Biochemist: What surface does this minibinder cover on its target, a phosphotransferase family protein from Bacillota? Here are the sequences.

Target: MNEIKLGKKISEGKTVDVYESGDLAVKVFKPDAPKTVVFYEAFMDSKVEETGLNVPKIKEVELIDGKWAIATELIKGKTLAQIMQEEPENCDGYLDDMVELQLSIHAKKVTGISKLKDKLREEIESLDVIDHIKRYDLLTRLDSTPKHVKLCHGNFGPENIVVTDDNKVYIVDWIGASAGNASADVAKTYLKLALTSTETAEKYLNLFCKKTNTAKTYVQEWLPIMAASTLAKGVTSKEEKDLLFTWLDVVDYS

Starting binder: MSEEQFEKAMEIIYQEFKKSKDSYERDLAKNLPKEPPKIQEYFYRLIIKDYKANGDKEFFKAVSS

Folding the sequences together gives this model.
Amino acid sequence: MNEIKLGKKISEGKTVDVYESGDLAVKVFKPDAPKTVVFYEAFMDSKVEETGLNVPKIKEVELIDGKWAIATELIKGKTLAQIMQEEPENCDGYLDDMVELQLSIHAKKVTGISKLKDKLREEIESLDVIDHIKRYDLLTRLDSTPKHVKLCHGNFGPENIVVTDDNKVYIVDWIGASAGNASADVAKTYLKLALTSTETAEKYLNLFCKKTNTAKTYVQEWLPIMAASTLAKGVTSKEEKDLLFTWLDVVDYS
Amino acid sequence: MSEEQFEKAMEIIYQEFKKSKDSYERDLAKNLPKEPPKIQEYFYRLIIKDYKANGDKEFFKAVSS
Repeated sequence: MNEIKLGKKISEGKTVDVYESGDLAVKVFKPDAPKTVVFYEAFMDSKVEETGLNVPKIKEVELIDGKWAIATELIKGKTLAQIMQEEPENCDGYLDDMVELQLSIHAKKVTGISKLKDKLREEIESLDVIDHIKRYDLLTRLDSTPKHVKLCHGNFGPENIVVTDDNKVYIVDWIGASAGNASADVAKTYLKLALTSTETAEKYLNLFCKKTNTAKTYVQEWLPIMAASTLAKGVTSKEEKDLLFTWLDVVDYS
Repeated sequence: MSEEQFEKAMEIIYQEFKKSKDSYERDLAKNLPKEPPKIQEYFYRLIIKDYKANGDKEFFKAVSS
């Protein structure tokens, strides 16, 4: 096993710095990151590789200078978020591509990962910023939803799509993946898009519903549940918190 | 490490993860036991490496004996 030597830093974040190392991208976790995040991300990356989706292949999990690191295949390219910002005139075409990509995820089968409904129940049960009556209402709505076991990304959005110079498309950031309802996964994507543009989020939702012959209201019924899930994971922005409370069907009262 | 020692160590780890406040540890406890023994052993080595480095003496003693 060759020792990983860190090269150029290609990304800097709150919890992770990413370095090049030859043909590897090396995520180096900061010391205050929970080590279980590292192990769980590696587990989920390995499970998603089984699907044949274009994902950076995991190579090694290693302790580098006292910090946990995940080494993956280096994918050289731009995020779809960057491309859409540079080419706003092509936004509708990129949204269409995104919907098709998300549908390709939902078509995959993965065994041995947690079910979305179970993860959502745990998150809502622990959510103490809303009253117990609202929490009970959300749990009742969740329990009435059908049991589906499609692969859900859990954080699908343009920042998690990497397009290479030769137009290969890769999907990253699989730690939130689960087996569940495709419309719930789309509702999460809607919430992410709505942070920057409600118009873009509506276009995405309409495209998904048209392509799948899904009632728009069916996806919209997931929005309060997915907003609660997002709140439970923690938010730092007042704008995001306000948006999420709008979908929780509550008057803003933090 | 014998098969029996490994199974005992993994049982201790899974029971500790099941009661964790960390949802990632609880999910690992649910799903990792479904994997082939070789995959479970890979994660065992990562977990032990982390506990050696951190010096959690009580837990390390329980799972490495």

Structural biologist: Its second and third helices cover a target helix bearing Thr36, Phe39, Tyr40 and Phe43. They reach strand residues Val61, Leu63 and Trp68 on one side, and Ser114 and Glu122 on the other. All structures and outcomes here are computed, not measured.

Biochemist: With that binder as the baseline, what is the expected effect of Lys30Glu/Lys34Arg?

Structural biologist: It is expected to diminish binding sharply, and no reliable binding mode emerges. Both helix 2 lysines only graze the target, Lys30 near Ser114 and Glu122, Lys34 near Gly112. Glu30 might repel Glu122, but the changes cannot be separated.

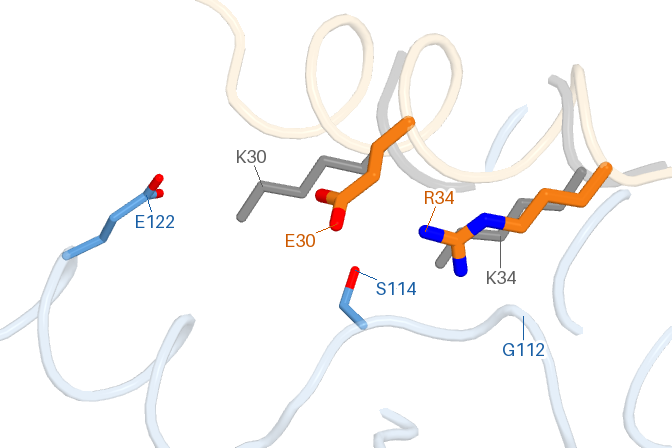
Lys30Glu/Lys34Arg near target Gly112, Ser114 and Glu122, with old side chains gray, new ones orange and target residues blue. In every panel, a dashed line is a polar contact in that particular model; only those that persist from model to model count as bonds in the text.

Biochemist: What does Glu25Arg do to binding?

Structural biologist: Negative, strongly so in the prediction. The binder's Glu25, in helix 2, rests against target Thr36. With arginine the placement becomes uncertain, perhaps because of its length or reversed charge.

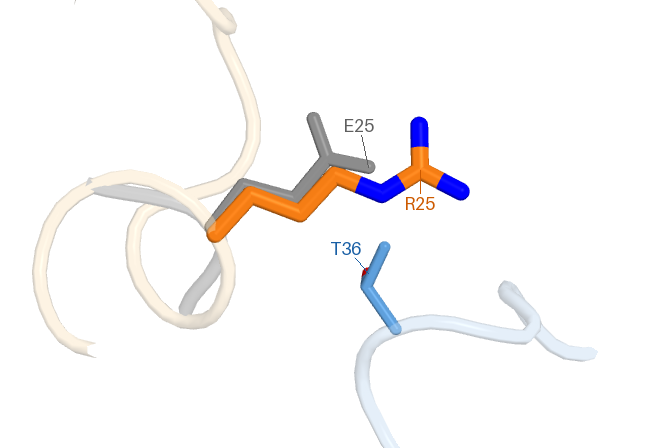
Glu25Arg overlaid on the baseline pose beside target Thr36.

Biochemist: Would you expect the binder's Phe43Leu to destabilise the complex?

Structural biologist: Yes, probably severely. This helix 3 ring lies against target Phe39 and the target's own Phe43. Leucine keeps only the latter contact, suggesting that this aromatic patch needs a broad ring to cover it.

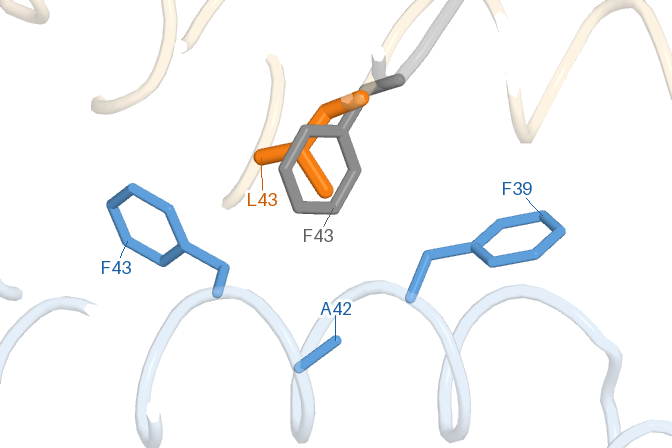
Binder Phe43Leu beside target Phe39, Ala42 and Phe43.

Biochemist: How does Lys49Asn change affinity?

Structural biologist: It probably lowers it greatly, and the mutant finds no convincing pose. Lys49, in helix 3, lays its chain along target Leu63 and Trp68 and forms a salt bridge with Glu62. Asparagine presumably lacks the hydrocarbon length to replace it.

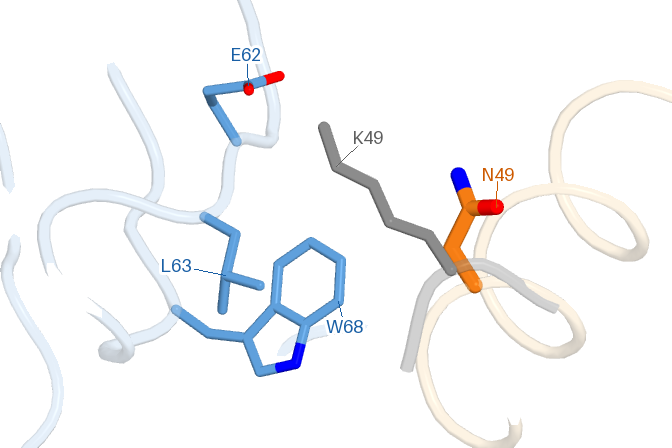
Lys49Asn overlaid on the baseline pose near target Glu62, Leu63 and Trp68.

Biochemist: What should Glu25Trp do?

Structural biologist: It is expected to weaken binding badly. Glutamate's contact with target Thr36 gives way to an uncertain pose, as with arginine. Perhaps neither large side chain fits there.

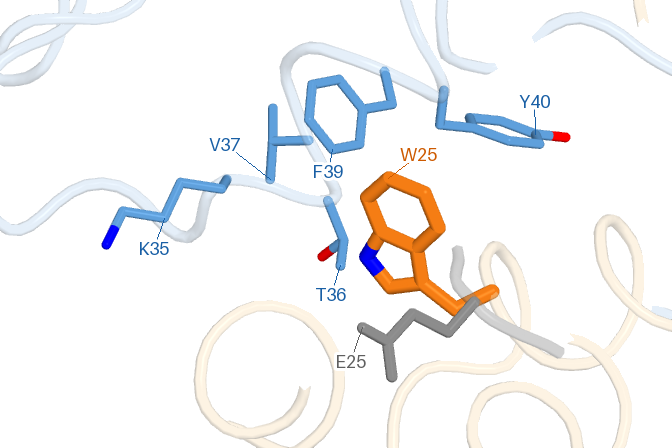
Glu25Trp overlaid on the baseline pose near target Lys35, Thr36, Val37, Phe39 and Tyr40.

Biochemist: And the effect of Leu32Met, briefly?

Structural biologist: Neutral, by prediction. Either hydrophobic side chain reaches from helix 2 to target Phe43, though the binder's Phe43 loses touch with that ring in the mutant. We keep leucine.

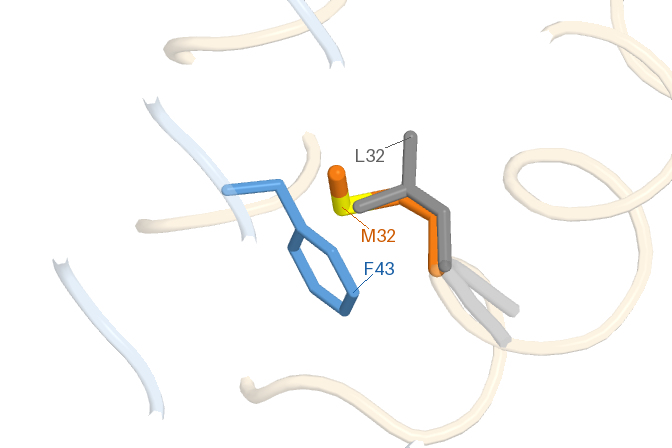
Leu32Met beside target Phe43.

Biochemist: Would Asp27Glu destabilise the complex?

Structural biologist: Yes, that is likely. From helix 2, Asp27 hydrogen-bonds to target Tyr40 and Ser114. Glutamate still leans on Tyr40 but makes neither bond, so the extra methylene seems to misplace the carboxylate.

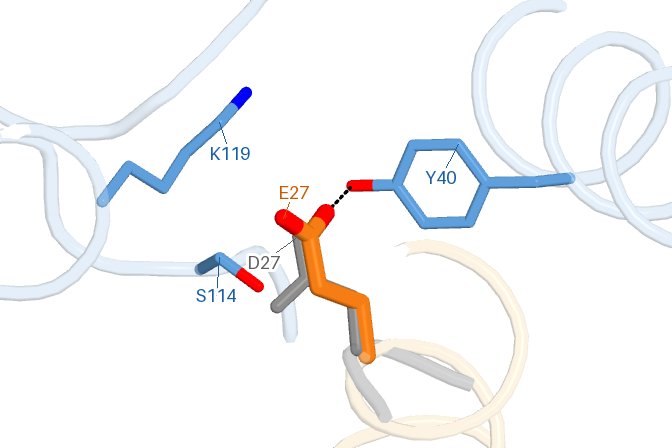
Asp27Glu near target Tyr40, Ser114 and Lys119.

Biochemist: What happens to affinity with Asp50Ala?

Structural biologist: It probably rises substantially. Asp50, in helix 3, has a salt bridge to target Lys35 and a hydrogen bond to Trp68. Alanine gives up both, nestling against Lys35 and Phe39 instead. My inference is that stripping water from a carboxylate beside these rings costs more than its bonds repay. This becomes the baseline.

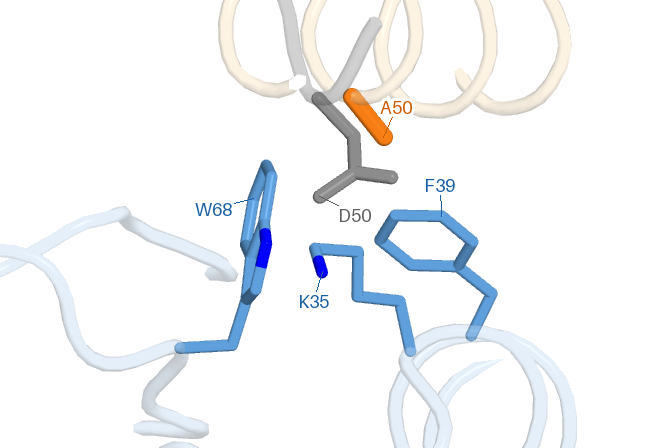
Asp50Ala among target Lys35, Phe39 and Trp68.

Biochemist: What is expected of Arg26Tyr?

Structural biologist: Much weaker predicted binding. Arg26, in helix 2, pairs with target Glu122, whereas uncharged tyrosine finds no lasting partner. The binder's Asp22 and Tyr42 also lose hydrogen bonds, so the salt bridge may help seat the whole binder.

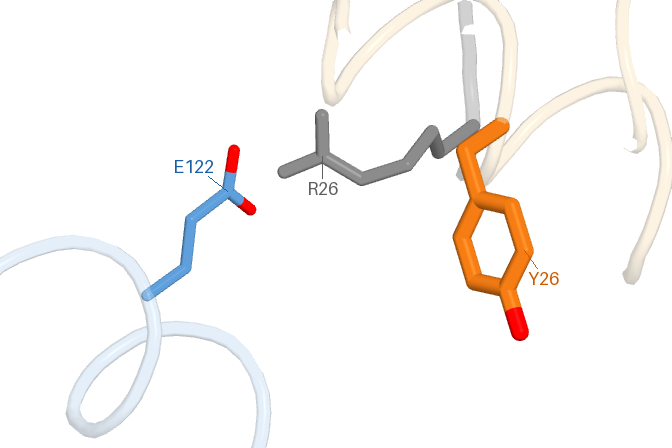
Arg26Tyr near target Glu122.

Biochemist: Your verdict on Leu28Ala/Tyr42Arg?

Structural biologist: Strongly negative in the model. Ala28, in helix 2, still touches target Tyr40 and Phe43, with less side chain than leucine offers. In helix 3, Arg42 trades tyrosine's hydrogen bond to the target's Val61 backbone for one to the Ile58 backbone, plus a salt bridge with Glu49. The binder shifts, and its Tyr24 leaves target Val37 and Ile175. Either change could be responsible.

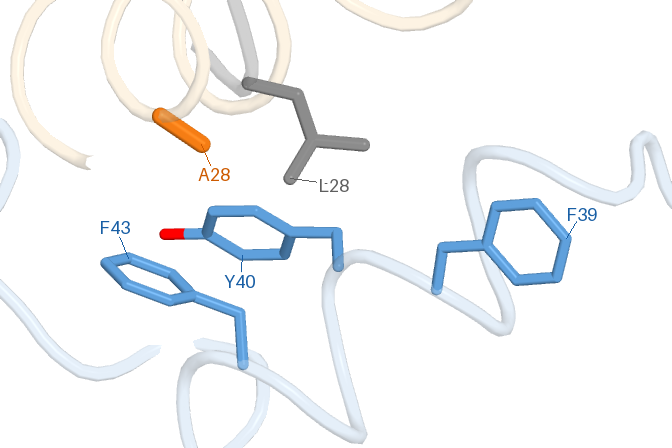
Leu28Ala beside target Phe39, Tyr40 and Phe43.

Biochemist: Is Ala53Ile likely to destabilise the complex?

Structural biologist: No, stability likely stays about the same. Isoleucine turns a glancing contact between helix 3 and target Leu63 into proper packing, but the binder's Lys49 loses its salt bridge to Glu62. The effects may cancel, and the baseline stands.

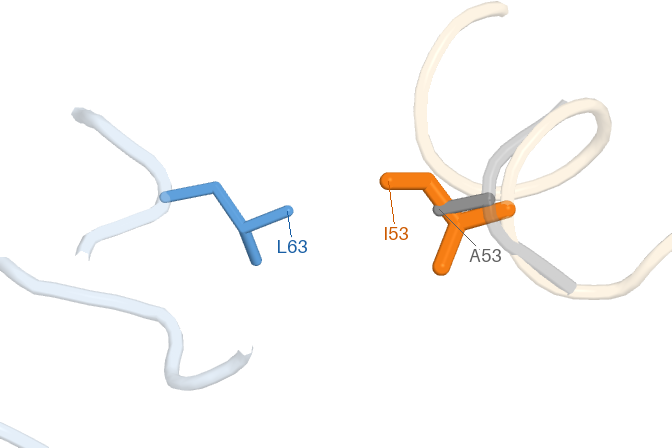
Ala53Ile beside target Leu63.

Biochemist: How does Arg26Tyr/Ala50Ile affect affinity?

Structural biologist: It probably lowers it steeply, leaving no dependable pose. The arginine that pairs with target Glu122 is gone, and isoleucine might crowd Lys35 and Phe39 where alanine fits. Since Arg26Tyr is very damaging alone, we cannot convict Ala50Ile.

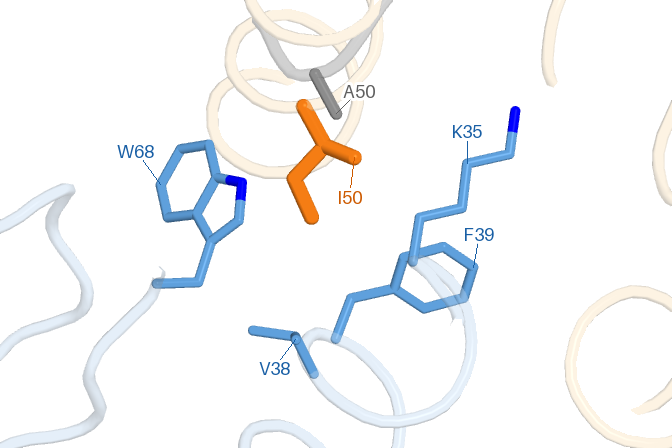
Ala50Ile near target Lys35, Val38, Phe39 and Trp68.

Biochemist: What would Leu46Met/Ile47Gln do to binding?

Structural biologist: It is expected to diminish it greatly, with no settled placement. Both original helix 3 residues press on target Phe39, and Leu46 also meets Val61. Polar glutamine may suit this greasy patch poorly, but methionine could contribute too.

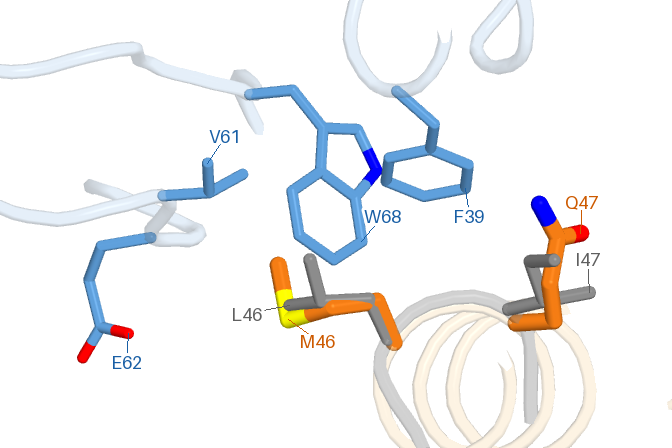
Leu46Met/Ile47Gln overlaid on the baseline pose near target Phe39, Val61, Glu62 and Trp68.

Biochemist: In short, how does Glu35Lys/Ile47Tyr fare?

Structural biologist: Very badly in the prediction, which cannot place it with confidence. The binder's loop residue Glu35 lies against target Phe43 and pairs with Lys47, which a lysine could repel. Tyrosine may also be too bulky for isoleucine's spot on Phe39. Neither explanation is isolated.

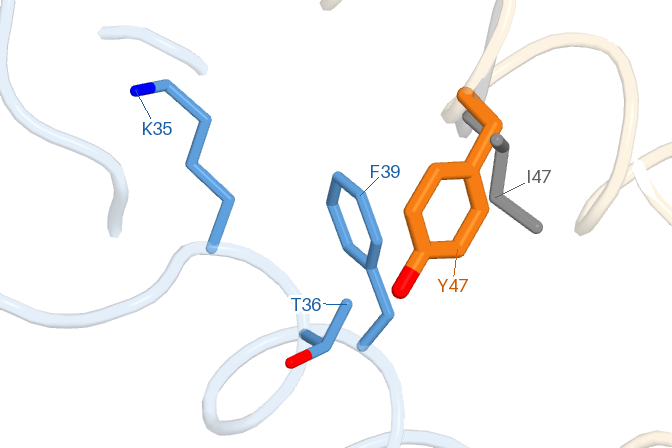
Ile47Tyr overlaid on the baseline pose near target Lys35, Thr36 and Phe39.

Biochemist: Would you expect Asn31Leu/Ala53Glu to destabilise the complex?

Structural biologist: No, it is likely stabilised. In helix 2, Leu31 gives up asparagine's hydrogen bond to target Ser114 but keeps contact with Phe43, Gly112 and Ile113, a largely nonpolar setting that plausibly suits leucine. Glu53 settles against target Leu63, while the binder's Lys49 loses its bridge to Glu62. Credit cannot be divided, and both changes enter the baseline.

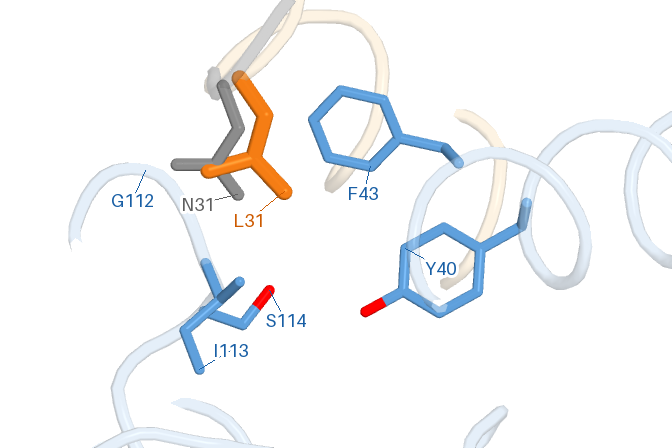
Asn31Leu near target Tyr40, Phe43, Gly112, Ile113 and Ser114.

Biochemist: How does the binder's Phe43Tyr change affinity?

Structural biologist: It probably leaves it about unchanged. Either ring contacts target Ala42 and Phe43. The hydroxyl adds a hydrogen bond to the target's Phe43 backbone, while the binder's Leu28 loses contact with that residue. Retaining a ring may be why tyrosine fares better than leucine. Phenylalanine stays.

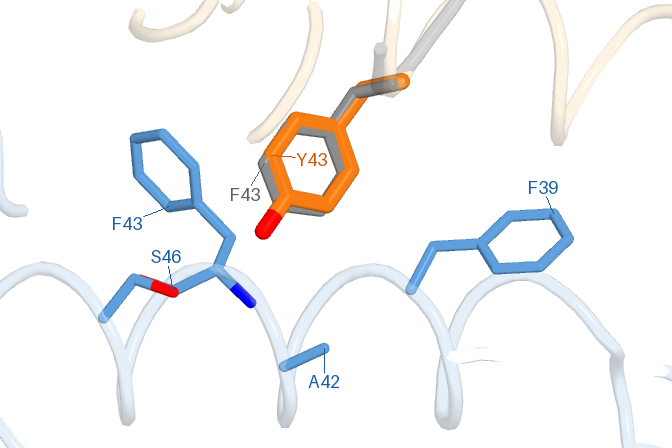
Binder Phe43Tyr near target Phe39, Ala42, Phe43 and Ser46.

Biochemist: What do you expect from Glu25Asp?

Structural biologist: It is expected to enhance binding. Where glutamate merely touches target Thr36, the shorter aspartate hydrogen-bonds to it, as the binder's Asp22 stops doing so. The binder's Tyr24 gains target Pro34, and Asp27 exchanges its bonds to Tyr40 and Ser114 for a salt bridge with Lys119. Given the arginine and tryptophan results, a short acceptor seems to fit best. This is the new baseline.

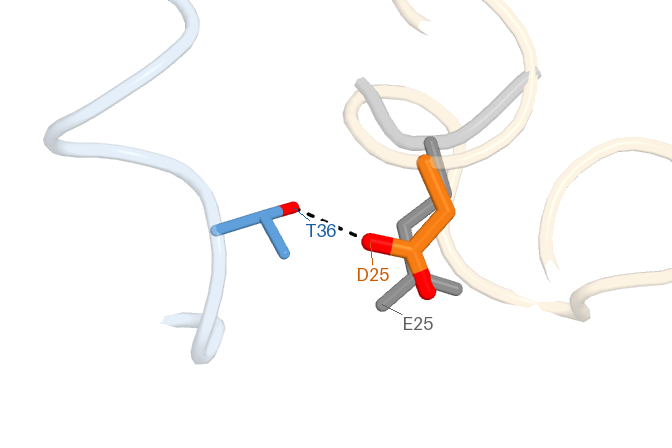
Glu25Asp beside target Thr36.

Biochemist: And the effect of Leu28Phe/Glu53Asp?

Structural biologist: Negative, as modelled. Phe28 extends leucine's contact with target Tyr40 to Phe39 and Phe43, and Asp53 still touches Leu63. However, the binder's Leu32 loses target Phe43 and its Tyr24 loses Pro34. The ring may displace its neighbours, but the contacts don't settle which change is responsible. The baseline stays.

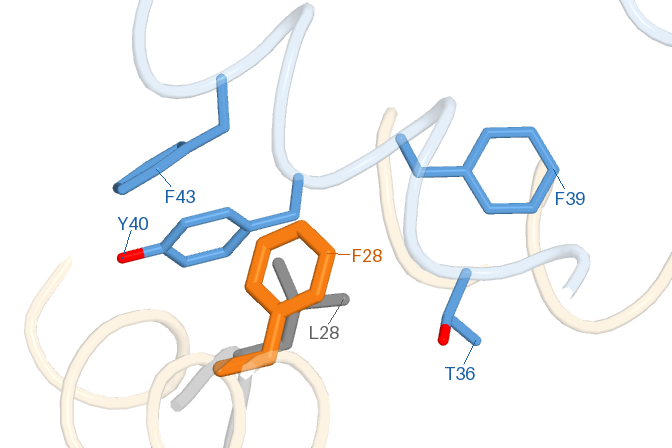
Leu28Phe among target Thr36, Phe39, Tyr40 and Phe43.

Biochemist: Which design comes out best overall?

Structural biologist: The one carrying Glu25Asp/Asn31Leu/Asp50Ala/Ala53Glu. Its interface is confidently modelled, and its predicted binding is far better than at the start.

Final binder: MSEEQFEKAMEIIYQEFKKSKDSYDRDLAKLLPKEPPKIQEYFYRLIIKAYKENGDKEFFKAVSS

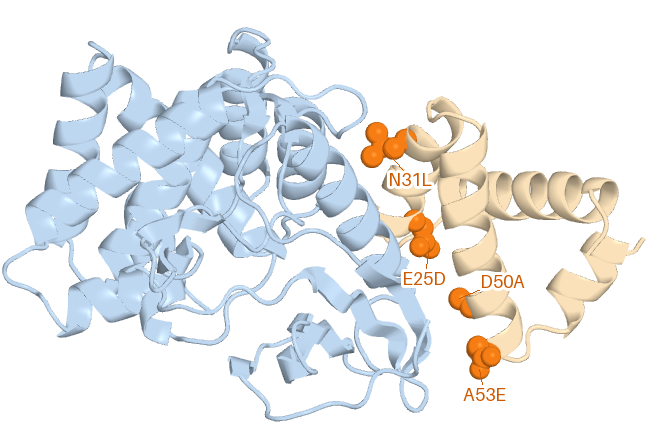
The final complex, with the target pale blue, the binder pale orange and side chains that differ from the start as orange spheres.

Biochemist: So what does this target want from a binder?

Structural biologist: The predictions favor nonpolar cover for its Phe39, Tyr40, Phe43 and Trp68. On the binder, that means an aromatic ring at 43, leucine or methionine at 32, and alanine rather than aspartate at 50, with the long Lys49 against target Trp68. Tyr24, Leu28, Leu31, Leu46 and Ile47 complete the packing, though none is tested alone.

Around that core, they favor Asp25 for target Thr36, Arg26 for Glu122 and aspartate over glutamate at 27, with Glu35 retained opposite target Lys47. They disfavor bulk at 25, losing the charge at 26, and shrinking 43 or 49. An added contact or hydrogen bond is no guarantee of better predicted binding, and a polar bond beside the target's aromatic rings can be worth giving up.